Variants of a nanobody against a DUF1540 domain-containing protein

The target was a DUF1540 domain-containing protein from Eubacteriales: MIKSNLNCIVSSCAYNNDGYCYASHIKINGYDAINSKDTNCETYVKGSFESLSSKSDEVITNSQNISCSAKNCTYNFYGGCNADHVLISTRDSKCDTFRIKN

The starting nanobody, numbered sequentially along its chain, was: EVQLLESGGGEVQPGGSLRLSCAASGFTSSNSVTSWYRQAPGKQREWVSTIYSDGYTEYAESVKGRFTISRDNAKNTLYLQMSSLRAEDTAVYYCAKWDIYYDRDPFFSASWGQGTLVTVKP

Modelled complex:
């Protein structure tokens, strides 16, 4: 069952729970990125989800909650993201969905 | 389809050691991230440790220095060596595998084991 179009497999992040993000908003760096490895999630914080969560405030983050500085990404729409699905992966929290404009 | 089977759980005294195993079968990608999680009664599932496709490891602060994650790629098996066990380590331990595919559009496939119980008696 898909709960969000944003997935993150960076399990060491305090906002991560079961492949989803629970930060109220995330920021993706990579102003001059030309591929995914030049991007990263600035909102990443190493820690435990249990220590940060509030049952009353648990809202799963989706792509509408992304601010993205990667101006070269085809999905960048005025600093937001209009991709159908976003995947944040690897130990460097890179945006795997990044695709350079032609 | 990837299937994960945990084993090695059991009952131990405080200060004791256990080694958990997670055997994977089925198709898997060459770019995978594998993790251990645990769930104590009445609590949310908690991340414990991750090993990335390049071999880099990370640990939750509560287990750092006491637990060691490793894998044997030839056997498709993930391990968690636990030592200096404490009562708060009592939980069902799950392995999870995130297979990343970089074909046309990147995506991942998540696989979870059924869990193995670890009980640390007071």
């Amino acid at each position: 069952m898909i709960k969000s179009n944003l997935n993150c497999i960076v399990s060491s992040c305090a906002y991560n729970n079961d492949g989803y993000c629970y930060a109220s908003h995330i920021k993706i760096n990579g102003y001059d990125a030309i591929n995914s490895k030049d991007t990263n999630c600035e909102t990443y914080v190493k820690g435990s989800f249990e220590s940060l969560s509030s049952k009353s405030d648990e809202v799963i983050t989706n792509s509408q909650n992304i601010s993205c500085s990667a101006k070269n990404c085809t999905y960048n729409f005025y600093g937001g993201c209009n991709a159908d699905h976003v995947l944040i992966s690897t130990r460097d929290s890179k945006c795997d969905t990044f695709r350079i404009k032609n | 389809e990837v299937q994960l089977l945990e084993s090695g759980g059991g009952e131990v005294q405080p200060g004791g050691s256990l080694r958990l195993s997670c055997a994977a079968s089925g198709f898997t990608s060459s770019n995978s991230v594998t993790s251990w999680y645990r769930q104590a009664p009445g609590k949310q599932r908690e991340w414990v440790s991750t090993i990335y496709s390049d071999g880099y490891t990370e640990y939750a602060e509560s287990v750092k220095g006491r637990f060691t994650i490793s894998r044997d790629n030839a056997k498709n098996t993930l391990y968690l060596q636990m030592s200096s066990l404490r009562a708060e380590d009592t939980a069902v331990y799950y392995c999870a595998k995130w297979d990343i595919y970089y074909d046309r559009d990147p995506f991942f496939s998540a696989s979870w084991g059924q869990g193995t119980l670890v009980t640390v008696k007071p």

All structures and binding outcomes described here were predicted by computation, and none came from an assay.

The first variant, W98I with I100R, was predicted to bind worse than the starting design. Both original CDR3 residues had rested against target Ile9, and Trp98 also against target Gly19. The variant could not be placed reliably, but a smaller side chain and a new charge may have suited this nonpolar patch poorly.

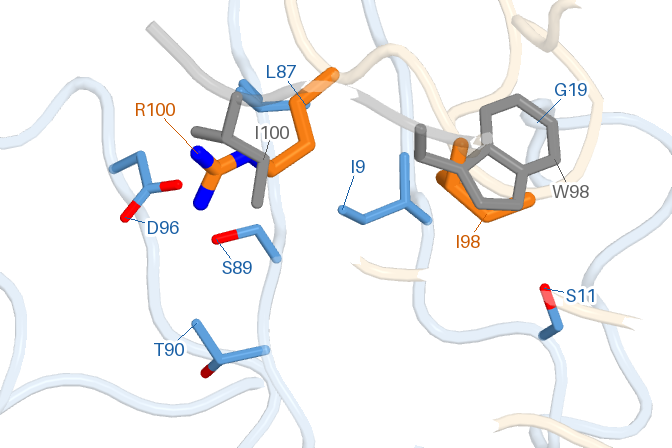
W98I and I100R overlaid on the earlier pose near target Ile9 and Gly19, with old side chains gray, new ones orange and target residues blue. Each close-up shows one of several predicted models, with close polar atoms joined by dashes; some don't hold up in repeat predictions, and the text doesn't count them.

Pairing T50N with F108N reduced predicted binding. Binder Thr50 had only grazed target Ser11, whereas Phe108 had lain against target Asn7, Ile9 and Leu87. No dependable structure emerged, though polar asparagine was plausibly a poor partner for the two aliphatic residues.

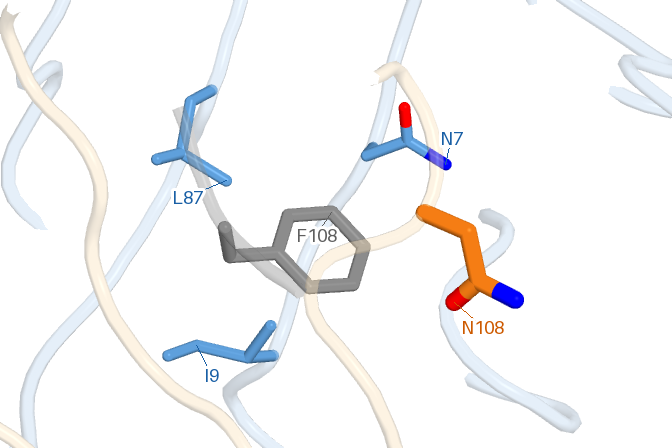
F108N overlaid on the earlier pose beside target Asn7, Ile9 and Leu87.

W98I combined with R104E was predicted to be harmful. Besides shrinking the side chain over target Ile9 and Gly19, it reversed the charge of a CDR3 residue that had made a backbone hydrogen bond with target Arg99. The new arrangement was uncertain, and either mutation could have been responsible.

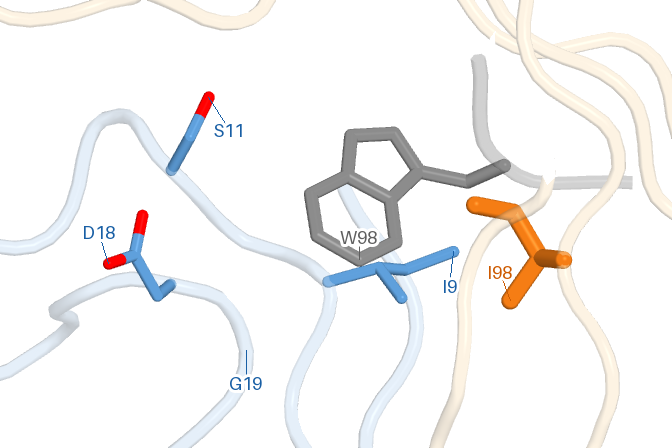
W98I among target Ile9, Ser11, Asp18 and Gly19.

With Y56D and E58S in CDR2, predicted binding was weaker. Tyr56 had leaned on target Arg91, and Glu58 had hydrogen-bonded to target Ser12. The shorter replacements may have fallen short of these contacts, although their positions were unresolved.

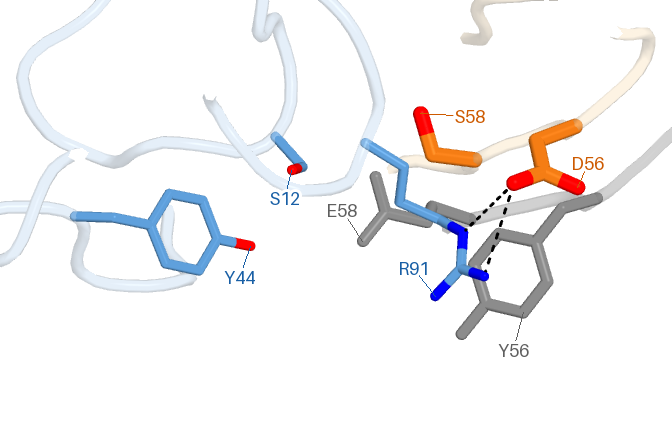
Y56D and E58S near target Ser12, Tyr44 and Arg91.

The variant carrying S35R and Y52V was expected to be a weaker binder, so the starting sequence remained the working design. Binder Ser35 had scarcely reached target Ser11, while Tyr52 had covered target Thr90 and Arg91. Without a trustworthy model, crowding by arginine and lost aromatic packing were only possible explanations.

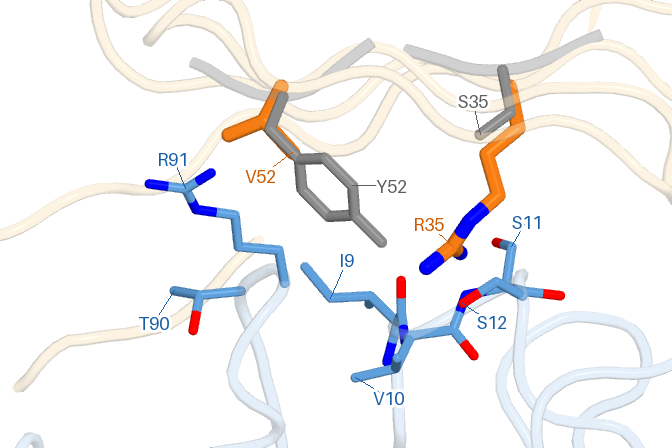
S35R and Y52V overlaid on the earlier pose near target Ser11, Thr90 and Arg91.

Y52E together with P106M improved predicted binding, and this variant became the working design. Glu52 kept the packing against target Thr90 and Arg91, adding a salt bridge to that arginine and a hydrogen bond to its backbone. Met106 retained proline's contact with target Asp96 and also reached Leu87 and Thr97, while binder Ile100 gained contact with target Leu87. Both charge pairing and broader packing could have contributed.

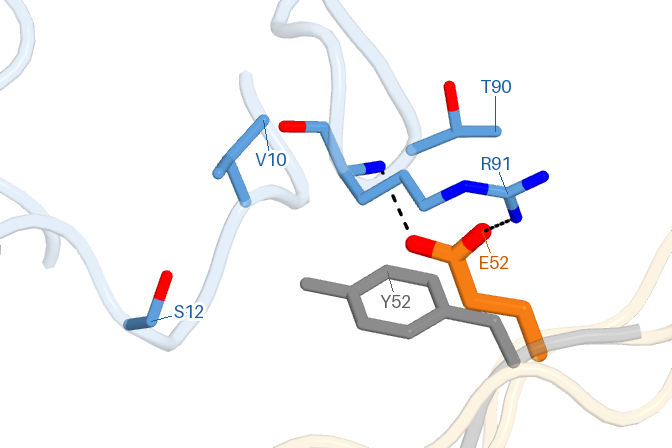
Y52E beside target Thr90 and Arg91.

Introducing E52D and Y102Q made predicted binding much weaker. In the working design, Glu52 had engaged both the side chain and backbone of target Arg91, and Tyr102 had hydrogen-bonded to target Asp96. Aspartate kept the charge but perhaps lacked the reach, while glutamine gave up an aromatic ring. The new contacts could not be established.

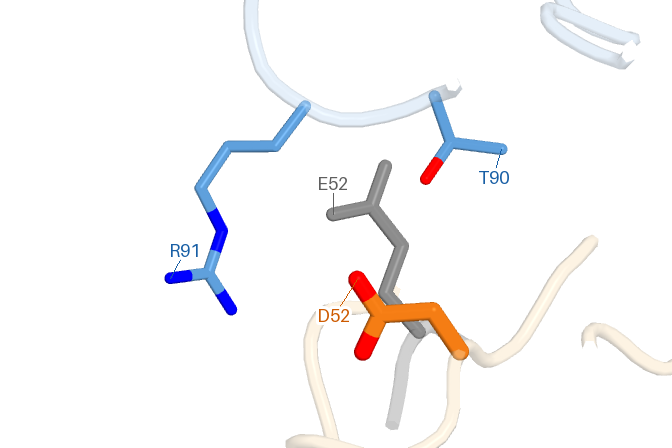
E52D beside target Thr90 and Arg91.

The CDR3 mutations I100L and Y102F were predicted to be very harmful. Leucine shifted the branch point of a side chain that had touched target Leu87, and phenylalanine lacked the hydroxyl available for bonding to target Asp96. No reliable complex was obtained, but shape or hydrogen bonding may have mattered more here than hydrophobicity alone.

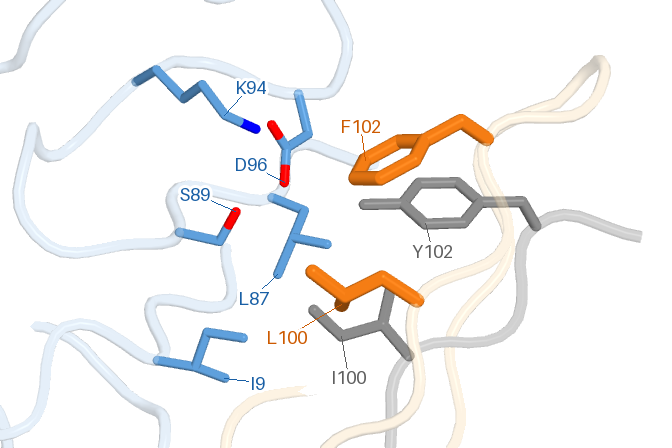
I100L and Y102F near target Ile9, Leu87, Lys94 and Asp96.

A variant with E52Y and F107T was predicted to bind worse than the working design. The restored tyrosine still met target Thr90 and Arg91, but without glutamate's salt bridge and hydrogen bond. Binder position 107 had no consistent target contact before or after, and binder Trp112 gained one with target Asp18. This pointed to the value of Glu52, although an indirect effect of F107T remained possible.

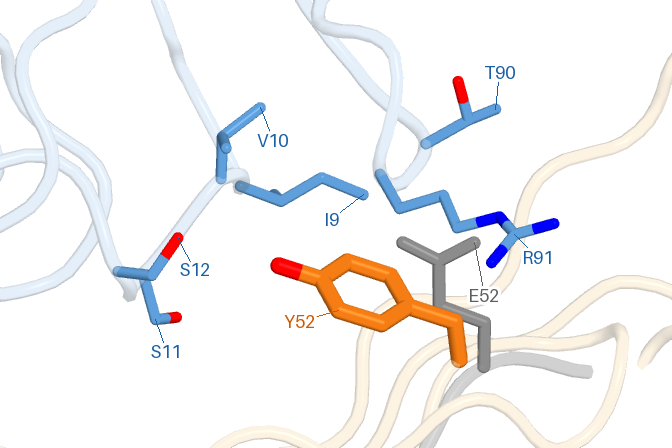
E52Y with target Ser12, Thr90 and Arg91.

When D54Q and E58K were introduced, predicted binding was greatly reduced. Binder Asp54 and Glu58 had formed salt bridges with target Arg91 and Lys46, respectively. The variant's placement was doubtful, but neutralizing one acid and reversing the other probably spoiled the match between CDR2 and these basic residues.

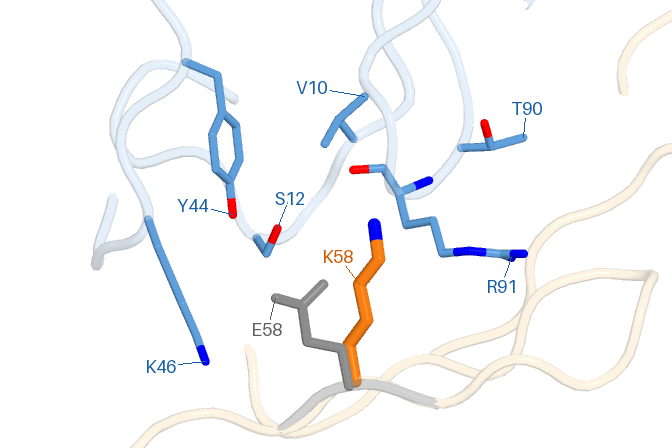
E58K overlaid on the earlier pose near target Ser12, Tyr44 and Lys46.

The combination of Y56F and M106P was predicted to bind better and was carried forward. Phe56 lay against target Arg91 as tyrosine had, suggesting that the hydroxyl was dispensable. The restored Pro106 touched target Asp96 but gave up Leu87 and Thr97. Contacts of binder Val33 with target Ile9 and binder Ile100 with target Leu87 also disappeared, as did a close approach of binder Glu46 to target Glu50. Relief of that repulsion may have helped, but the contacts did not clearly explain the gain.

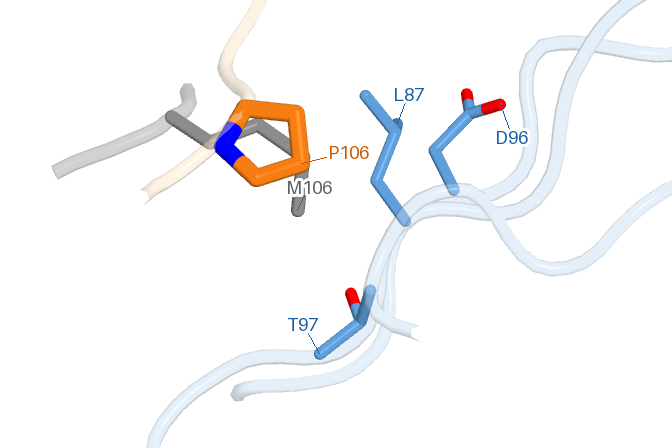
M106P near target Leu87, Asp96 and Thr97.

I100V with P106T was expected to give a much weaker binder. Position 100 switched from target Ile9 to Leu87, and position 106 from target Asp96 to His85. Binder Val33 and Trp98 gained contacts, but Tyr37 lost its hydrogen bond to target Ser11, and Trp47 and Glu52 lost packing against target Lys46 and Arg91, respectively. The CDR3 changes thus appeared to disturb the wider interface.

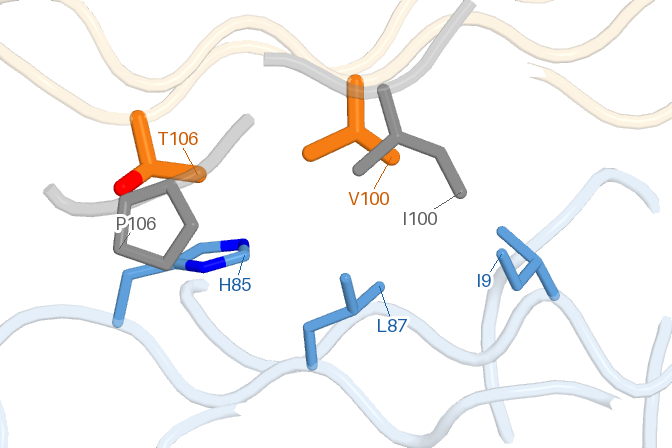
I100V and P106T near target Ile9, His85 and Leu87, with the old binder overlaid on the new pose.

Predicted binding fell sharply with E52Q and F56E. Glu52 and Phe56 had both contacted target Arg91, and the mutations removed the charge of one and the ring of the other. The resulting geometry was unclear, but an acid at position 56 apparently could not make up for those losses.

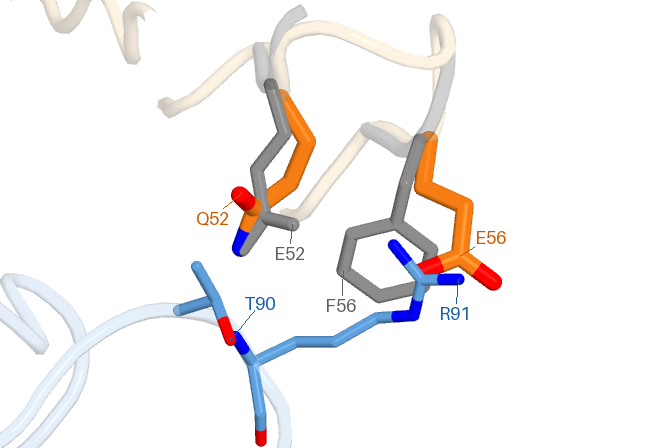
E52Q and F56E overlaid on the earlier pose beside target Thr90 and Arg91.

E58D and F108V were jointly predicted to be helpful, and both entered the working design. Glu58 had hydrogen-bonded to target Ser12 and rested against Lys46, whereas Asp58 formed a salt bridge with that lysine. Val108 preserved the contacts with target Asn7, Ile9 and Leu87, suggesting that a small hydrophobic side chain sufficed. Binder Pro106 also gained a backbone hydrogen bond with target His85. Neither mutation could be credited alone.

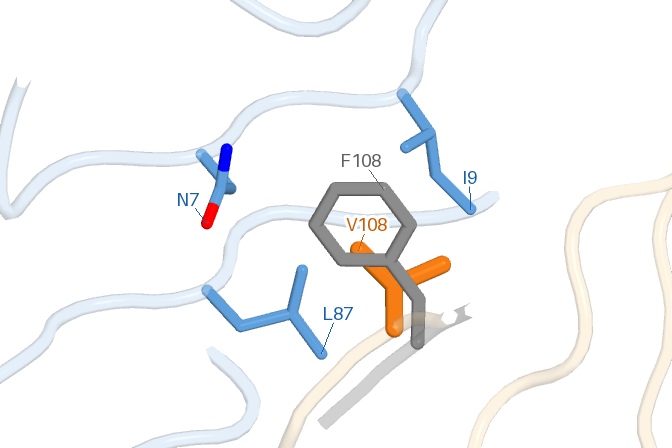
F108V beside target Asn7, Ile9 and Leu87.

The variant bearing Y102Q and V108H was predicted to bind far worse. Tyr102 had hydrogen-bonded to target Lys94 and touched Asp96, while Val108 had sat against target Asn7, Ile9 and Leu87. The model gave no firm orientation, so loss of the tyrosine ring and a polar histidine on a largely nonpolar patch remained tentative causes.

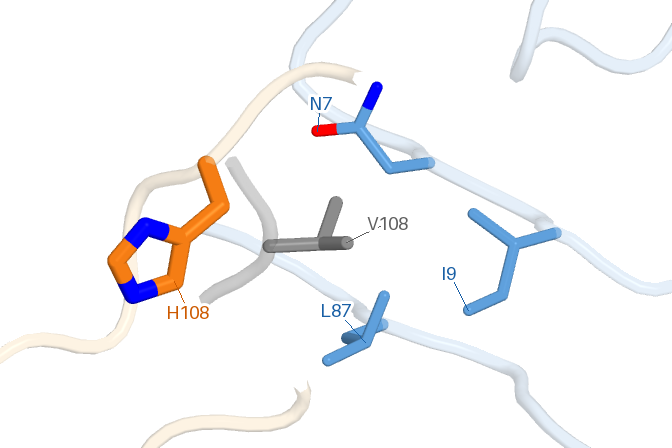
V108H overlaid on the earlier pose beside target Asn7, Ile9 and Leu87.

F56D with I100L greatly reduced predicted binding. Asp56 exchanged ring packing for a salt bridge with target Arg91, but binder Glu52 and Asp54 lost their own bridges to it, and Glu52 its packing there too. Leu100 kept the contact with target Ile9, and binder Tyr102 gained a hydrogen bond to target Asp96. The added acid may have competed for the same arginine, though a cost from leucine could not be excluded.

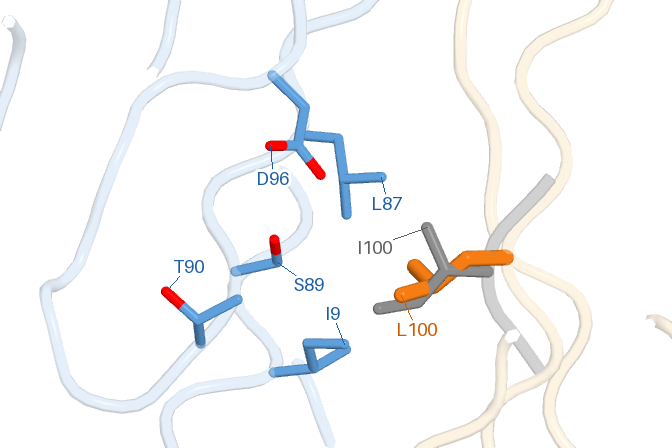
I100L near target Ile9, Leu87 and Asp96.

The best design carried Y52E, Y56F, E58D and F108V, had a confidently modelled interface, and was predicted to bind far better than the start. Its sequence was: EVQLLESGGGEVQPGGSLRLSCAASGFTSSNSVTSWYRQAPGKQREWVSTIESDGFTDYAESVKGRFTISRDNAKNTLYLQMSSLRAEDTAVYYCAKWDIYYDRDPFVSASWGQGTLVTVKP

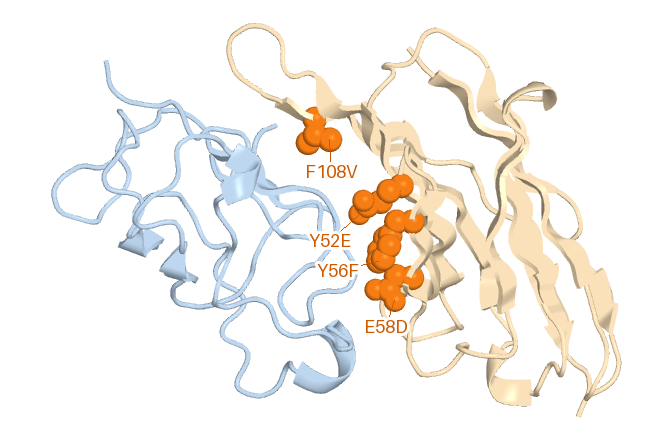
The whole final complex, with the target pale blue, the binder pale orange and the Y52E, Y56F, E58D and F108V side chains as orange spheres.

Overall, the predictions favored an acidic CDR2 facing the target's basic residues: Glu52 and Asp54 with an aromatic ring at position 56 for target Arg91, and an acid at position 58 for target Lys46. In CDR3 they favored hydrophobic Trp98, Ile100 and Val108 around target Ile9, with Val108 also reaching target Leu87. Binder Tyr102 and Pro106 lay against target Asp96, and Arg104 made a backbone hydrogen bond with target Arg99. The unmutated framework added contacts, including Tyr37 and Trp47 with target Ser11, Arg45 with target Asp18, and Glu61 with target Lys46.

Because mutations came in pairs, these preferences were inferences. The predictions disfavored variants that shortened or neutralized Glu52, put an acid at position 56, removed the acid at position 54 or 58, placed a polar side chain at position 108, or replaced Trp98, Ile100 or Tyr102, even with close relatives of the latter two.